# Fitting an antibody to a charged helix on an AB hydrolase-1 domain

An arginine projects from a helix of the target into a cluster of acidic antibody side chains. That target is an AB hydrolase-1 domain-containing protein from Pseudomonadota, and the binder is an antibody Fv. All structures here are predicted, and every outcome comes from comparing computed interface scores rather than from measurement.

Target sequence: MQAILVHGMGRTPLSMLLLARRLRAKGIEPALFGYSAALEGWERCRTRLRRFIEMRLSDGNFVAIGHSLGCVLIRAVAADLQIKPRACFFLAPPAVEPHVA

Starting binder: VH: EVQLLESGGGLVQPGGSLRLSCAASGLSIKSYESTWVRQAPGKGLEWVSGIIAYNGRTYYADSVKGRFTISRDNSKNTLYLQMNSLRAEDTAVYYCAKAVHALSGFDYWGQGTLVTVSS VL: DIQMTQSPSSLSASVGDRVTITCRSSQGINDYLAWYQQKPEKAPQSLIYAADELESGVPSRFSGSGSGTDFTLTISNLQPEDFATYYCQQHKKHPYTFGGGTKVEIK

Predicted structure:
Amino acid sequence: MQAILVHGMGRTPLSMLLLARRLRAKGIEPALFGYSAALEGWERCRTRLRRFIEMRLSDGNFVAIGHSLGCVLIRAVAADLQIKPRACFFLAPPAVEPHVA
Amino acid sequence: EVQLLESGGGLVQPGGSLRLSCAASGLSIKSYESTWVRQAPGKGLEWVSGIIAYNGRTYYADSVKGRFTISRDNSKNTLYLQMNSLRAEDTAVYYCAKAVHALSGFDYWGQGTLVTVSS
Amino acid sequence: DIQMTQSPSSLSASVGDRVTITCRSSQGINDYLAWYQQKPEKAPQSLIYAADELESGVPSRFSGSGSGTDFTLTISNLQPEDFATYYCQQHKKHPYTFGGGTKVEIK
């Protein structure tokens, strides 16, 4: 299983890196997507995320995990994906966090 | 190095059956999608059938639905096309082709195997 | 089904020329478009994926552009080895479909 991690800030957030390490320790392959909405524009971020995910759909078994703005970006691309993620996990106050098996 | 090797082509009478095989090496048959594409003599490319590796869903061109069946054997790293009720218009070179992820087209192609349907 | 209309069906050009091949889909396909090169009696080879991304080892004189419904393959500085038939193909929705092909001949 793969996990696509989408940060909320334009920088490489340390919290995503720690989450990635914990996921890998549990046998989940993490992939961190980096972007800057301010530098790129929203539509380019959407296209880059869709392509980033689609390049990793070799087995089609993945989850998407977003933080803050990253949650909005995941939702923006989800309808255009060839295969929808098994689950989306949103790390934002007061977001509902779905469990993933 | 990736290789796709088709086999099983030949001469068959109308109404007959034939089974094509595509043995993959250097690439897992469990990559994103495996397909069959055909090309009639002097004609363009026609997509025939595909199978999505992770969920096993199959798809067919309307011209072959109900007559052709795509399948795979993951233990042999091999793709198959069972062709029944063959018609003259099925005469073509049949290529095995693979997409390695959802963003790609067909990254790898075999050399093709000729199927001739004639009395 | 998504129809792919490719033009021209054939063209003649000289070495060094810039040639343009167009492909139009009957429905929006985002950038799920690939270009293939096929030489006589050979299997097709992948040239461009995602409408504009060159496959590894493809010369930089090849370029792709477009999204949605209108797509273009451009060959700058045409070389003798570029004699081939070129096909576009959509992979947004099954059944996947190819354009009719463009045969490129050198004068």

Binder residues carry H: for the heavy chain or L: for the light chain, numbered sequentially along each. Target residues have no prefix. The arginine is Arg51, which shares its helix with Arg50, Glu54 and Met55. The site continues through the Leu57–Gly60 loop and a second stretch from Asp80 to Ile83. Each mutant is made from the running best, initially the starting binder, and compared with it.

## H:A102L

Problem: H:Ala102, in CDR-H3, touches Glu54 and Gln82 and forms a backbone-to-backbone hydrogen bond with Glu54. What does a larger side chain do?

Solution: The score is essentially unchanged. Leucine keeps those contacts and reaches Leu57, but hydrogen bonds from the light chain to Asp80 and Gln82 disappear. Gains and losses may cancel.

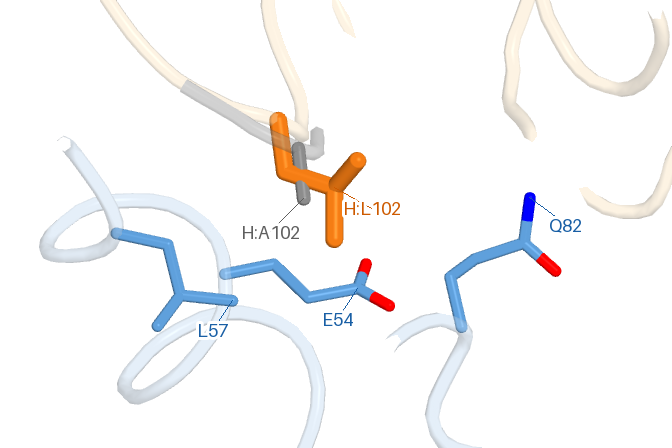
H:A102L beside Glu54, Leu57 and Gln82, with the old side chain gray, the new one orange and target residues blue. Throughout, dashed lines are the polar contacts of just the one model drawn; the text counts only contacts that most of the models share.

## L:Y32E

Problem: L:Tyr32, in CDR-L1, lies against Arg50, Glu54 and Gln82, and hydrogen-bonds to Arg50, Glu54 and the Asp80 backbone. How does glutamate compare?

Solution: This mutant is far inferior by the score. Glutamate forms a salt bridge with Arg50 and touches Thr47, but the antibody sits in a different pose. An ion pair apparently cannot replace a ring that spans both stretches of the site.

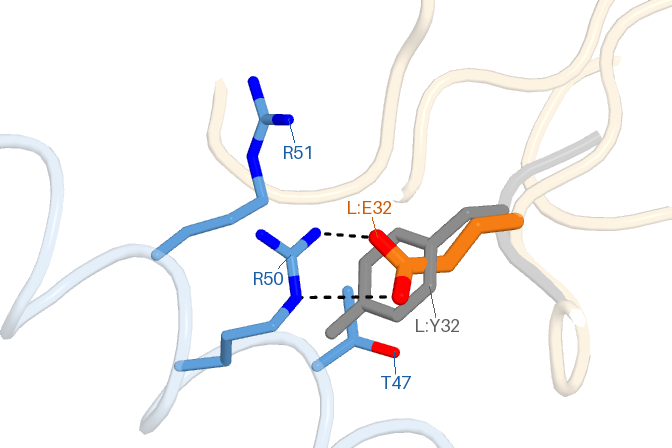
L:Y32E with Thr47, Arg50 and Arg51, the earlier binder superimposed on the mutant's pose.

## H:Y54N and L:Y32S

Problem: H:Tyr54, in CDR-H2, rests against Asp59, Gly60 and Ile83, while L:Tyr32 spans Arg50 to Gln82. What happens when both become small and polar?

Solution: The pair is expected to hurt. Asparagine keeps Asp59 and Gly60 but loses Ile83, and serine makes no stable contact. New hydrogen bonds elsewhere, to Gln82 and Asp80, do not compensate. Lost aromatic surface is a plausible cause, though neither substitution is tested alone.

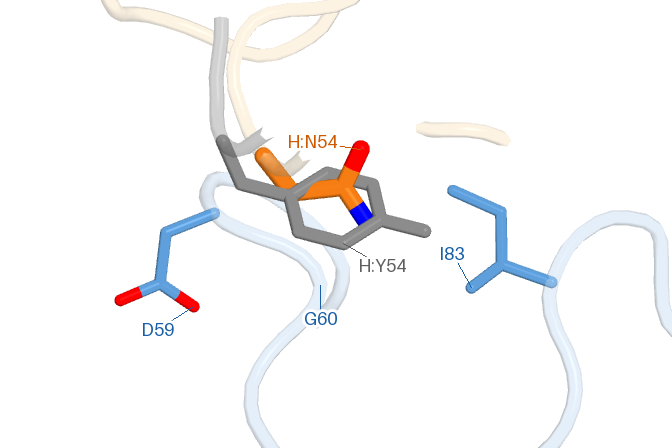
H:Y54N near Asp59, Gly60 and Ile83.

## H:Y54D and H:A102L

Problem: H:Tyr54 covers Asp59, Gly60 and Ile83, and H:Ala102 meets Glu54 and Gln82. How do aspartate and leucine fare together?

Solution: By the score, the combination is inferior. Leucine holds Glu54 and touches Ile83, while aspartate only grazes Asp59. Since H:A102L alone is neutral, suspicion falls on the aspartate, which gives up packing and brings negative charge to an acidic loop.

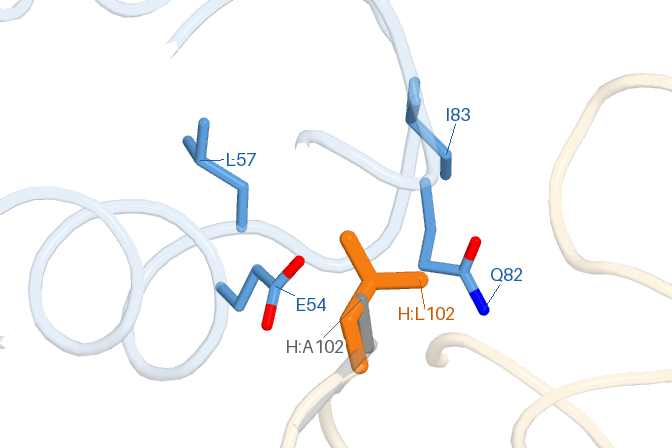
H:A102L among Glu54, Leu57, Gln82 and Ile83.

## L:D31E and L:Y32L

Problem: L:Asp31 forms salt bridges with Arg50 and Arg51, next to L:Tyr32 and its hydrogen bonds to Arg50, Glu54 and Asp80. What do a longer acid and an aliphatic neighbor do?

Solution: Together they are expected to hurt. Glutamate keeps both arginines but approaches the like-charged Glu54. Leucine touches Glu54 and Gln82 without tyrosine's hydrogen bonds, and Arg51 loses its links to L:Ala50 and L:Asp52. Either substitution could be responsible.

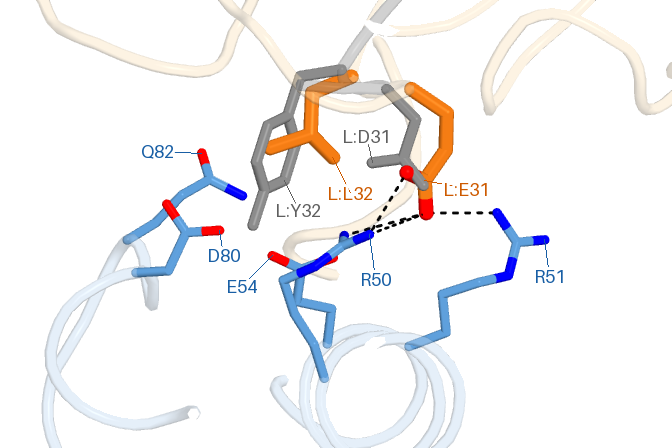
L:D31E and L:Y32L with Arg50, Arg51, Glu54, Asp80 and Gln82.

## L:A50T

Problem: L:Ala50, in CDR-L2, hydrogen-bonds to Arg51 through its own backbone. What is the effect of threonine?

Solution: The mutant scores as inferior. Threonine hardly meets Arg51, and the backbone bond between H:Ala102 and Glu54 also goes. The branched side chain probably hinders the close approach that a backbone contact needs.

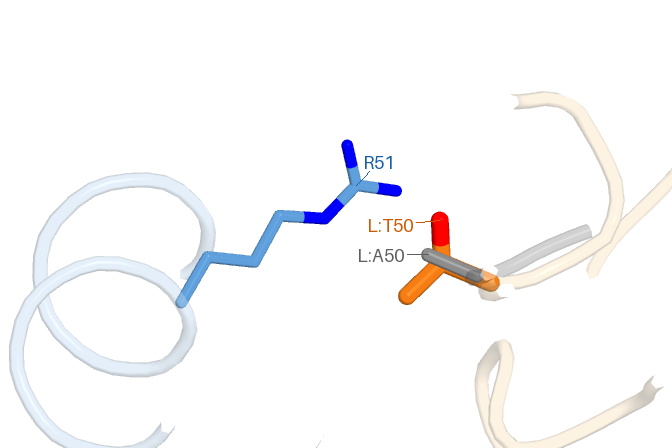
L:A50T next to Arg51.

## H:H101M

Problem: H:His101, in CDR-H3, leans on Met55. How does a flexible, nonpolar methionine perform?

Solution: It makes no real difference to the score. Methionine trades Met55 for Arg56, Leu57 and Ser58, while the backbone bonds from H:Ala102 to Glu54 and from L:His91 to Gln82 vanish. The wider reach may only offset those losses.

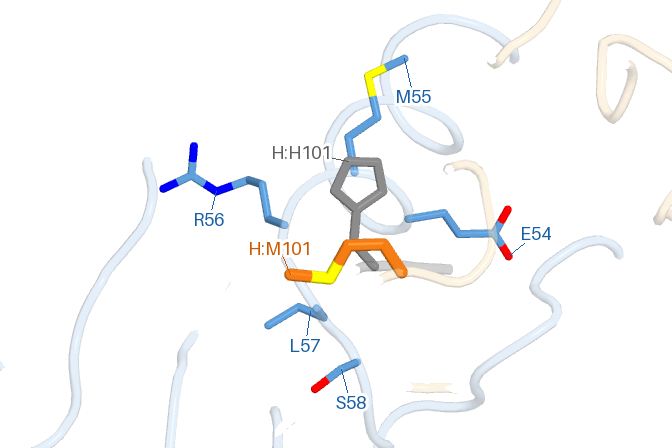
H:H101M along the target from Glu54 to Ser58.

## L:D31S

Problem: L:Asp31 pairs with both Arg50 and Arg51. What happens with a neutral serine?

Solution: This substitution is expected to hurt greatly. The prediction no longer places the antibody reliably, so no new contacts can be described. The negative charge likely helps anchor the light chain on the arginines.

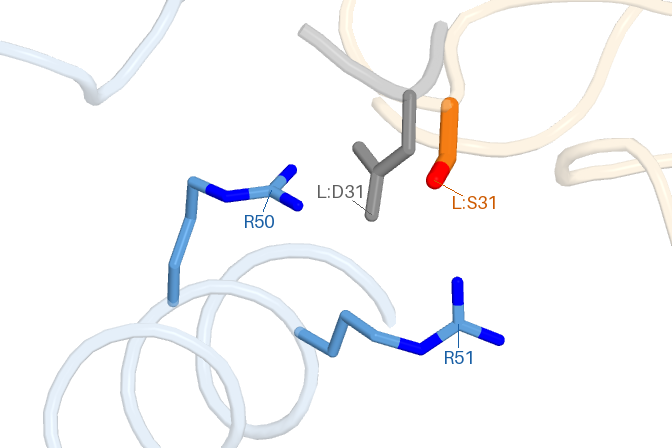
L:D31S with Arg50 and Arg51.

## H:H101R

Problem: H:His101 contacts only Met55. What does a long, positively charged arginine do here?

Solution: The mutant is superior by the score and becomes the running best. Arginine lies along Met55 and Arg56 and hydrogen-bonds to the Met55 backbone, although hydrogen bonds to Glu54 and Asp80 drop out elsewhere. Carbonyls near a helix end are good acceptors, so arginine probably gains by combining reach with hydrogen-bond donors, which methionine's side chain lacks.

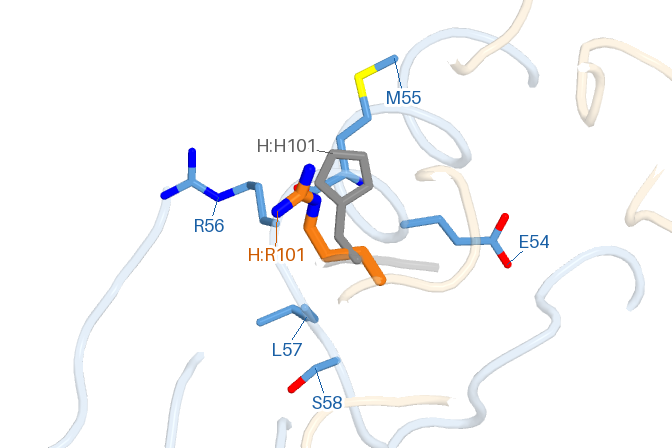
H:H101R beside Glu54, Met55, Arg56, Leu57 and Ser58.

## H:Y54H

Problem: In the running best, H:Tyr54 touches Asp59 and hydrogen-bonds to the Gln82 backbone. How does a smaller ring compare?

Solution: The score stays about level, and tyrosine remains. Histidine only brushes Ile83, which suggests that these tyrosine contacts contribute little. The earlier trouble with aspartate may therefore owe more to charge than to lost packing.

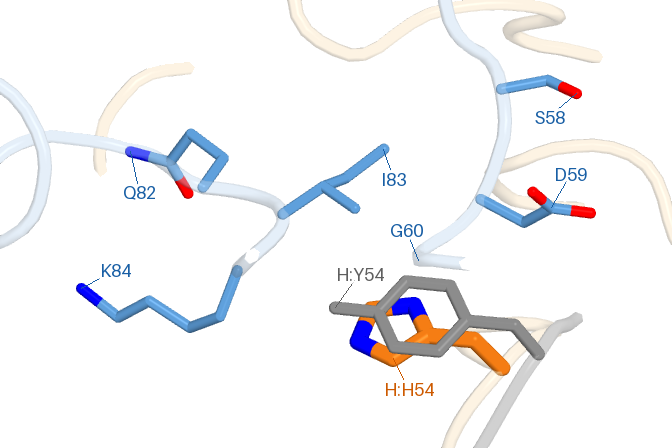
H:Y54H between the Ser58–Gly60 and Gln82–Lys84 stretches.

## H:V100L and L:N30I

Problem: H:Val100 just skims Ser58, and L:Asn30 just skims Arg50. What do leucine and isoleucine do at these margins?

Solution: The pair is expected to help, and both enter the running best. Leucine still hardly reaches Ser58, but isoleucine settles against Asp80. L:Tyr32 regains its Asp80 backbone bond, and H:Ser104 meets Met55. A snugger fit may explain the gain, which cannot be assigned to either substitution alone.

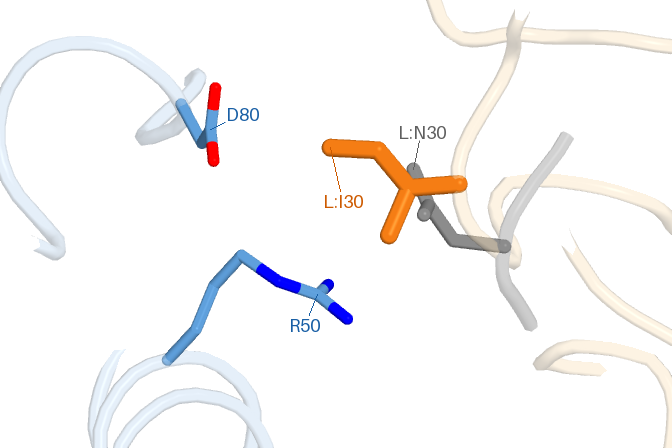
L:N30I near Arg50 and Asp80.

## L:K92R

Problem: L:Lys92, in CDR-L3, hydrogen-bonds to Gln82 through its own backbone. Does the choice of basic side chain matter?

Solution: Arginine is superior by the score and joins the running best. It keeps the Gln82 bond, rests against Asp80 and hydrogen-bonds to that residue's backbone, while L:His91 also bonds to Gln82. With charge unchanged, the benefit likely comes from the reach and geometry of the guanidinium group.

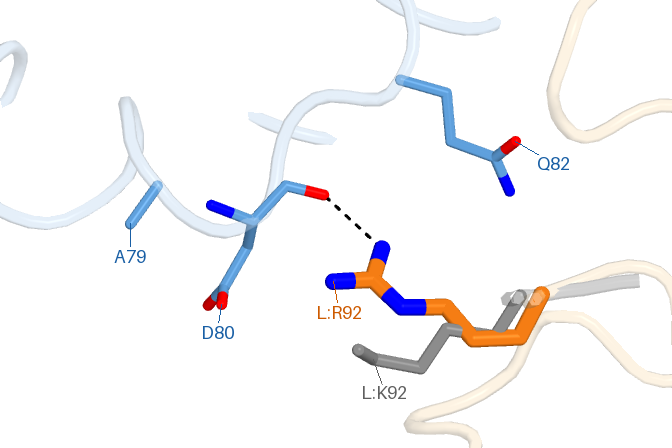
L:K92R beside Ala79, Asp80 and Gln82.

## L:Y32K

Problem: L:Tyr32 still links Arg50, Glu54, Asp80 and Gln82. How does a positive charge fare among them?

Solution: Lysine is expected to hurt. It forms a salt bridge with Glu54 and a hydrogen bond with Gln82, but sits close to the like-charged Arg50. Repulsion and the missing ring probably outweigh the new bonds.

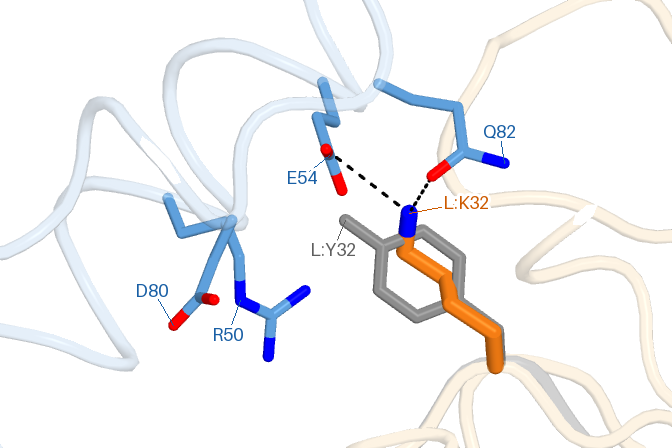
L:Y32K among Arg50, Glu54, Asp80 and Gln82.

## L:Y32D

Problem: L:Tyr32 contacts both basic Arg50 and acidic Glu54. What does a short acid do in its place?

Solution: The score rates this mutant far inferior. Aspartate retains only Arg50, through a salt bridge. L:Arg92 ends up near that same positive charge, and CDR-H3 loses contacts with Glu54, Met55 and Leu57. This mixed-charge patch seems to suit a neutral ring better than either charge.

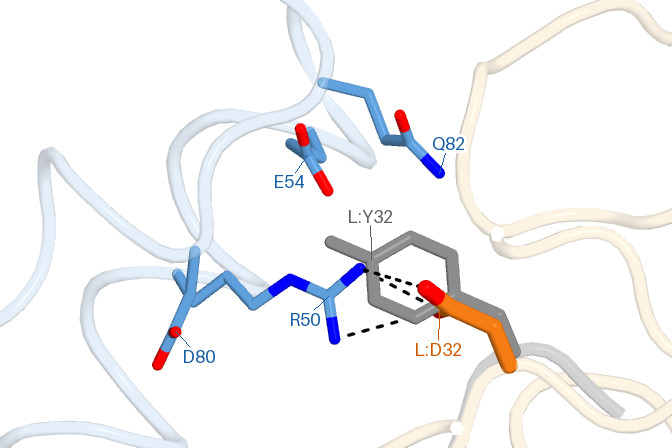
L:Y32D with Arg50, Glu54, Asp80 and Gln82.

## H:R101H and L:R92K

Problem: H:Arg101 now runs from Met55 to Ser58, bonding to the Met55 and Arg56 backbones, and L:Arg92 engages Asp80 and Gln82. How do the original residues perform in this setting?

Solution: Restoring them is expected to hurt, so both arginines stay. Histidine touches only Met55, and lysine keeps only its backbone bond to Gln82. The lost hydrogen bonds are the likely cause, consistent with each arginine's earlier individual gain.

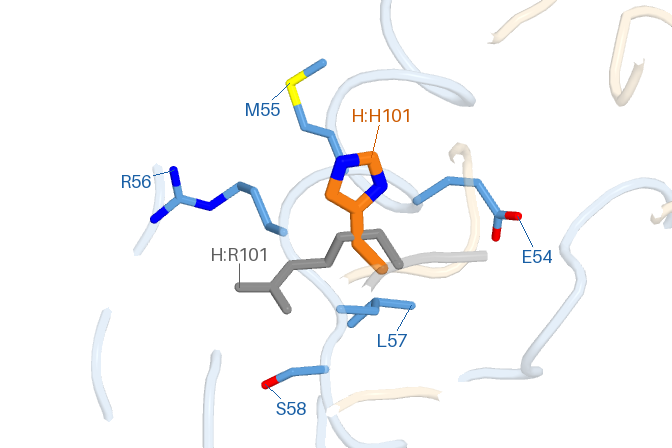
H:R101H alongside target residues Glu54 to Ser58.

## The resulting design

The overall best carries H:V100L, H:H101R, L:N30I and L:K92R. It is far superior to the starting binder by the score, and its interface is predicted with confidence.

Final binder: VH: EVQLLESGGGLVQPGGSLRLSCAASGLSIKSYESTWVRQAPGKGLEWVSGIIAYNGRTYYADSVKGRFTISRDNSKNTLYLQMNSLRAEDTAVYYCAKALRALSGFDYWGQGTLVTVSS VL: DIQMTQSPSSLSASVGDRVTITCRSSQGIIDYLAWYQQKPEKAPQSLIYAADELESGVPSRFSGSGSGTDFTLTISNLQPEDFATYYCQQHRKHPYTFGGGTKVEIK

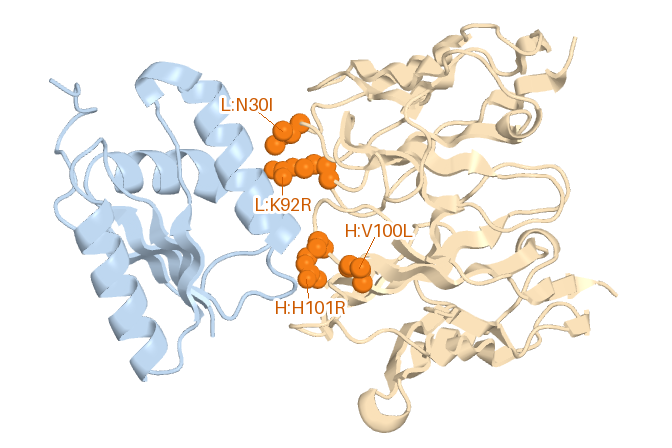
The final complex, with the target pale blue, the binder pale orange and side chains that differ from the start as orange spheres.

## What this target wants

The predictions favor acidic side chains facing Arg50 and Arg51, notably L:Asp31. L:Asp52 and L:Glu53 also pair with Arg51, though neither is varied here. They favor tyrosine at L:32, where ring and hydroxyl serve Arg50, Glu54, Asp80 and Gln82 together, and a small alanine at L:50.

They also favor arginines at H:101 and L:92, donating hydrogen bonds to the target backbone at Met55–Arg56 and Asp80. Leucine at H:100 and isoleucine at L:30 are supported only as a pair. H:102 tolerates leucine, and H:54 tolerates histidine.

The changes to avoid are removing the charge at L:31, putting either charge at L:32, crowding L:50 and, less certainly, placing an acid at H:54 near Asp59. In these predictions, a new salt bridge does not repay the loss of a well-fitted tyrosine.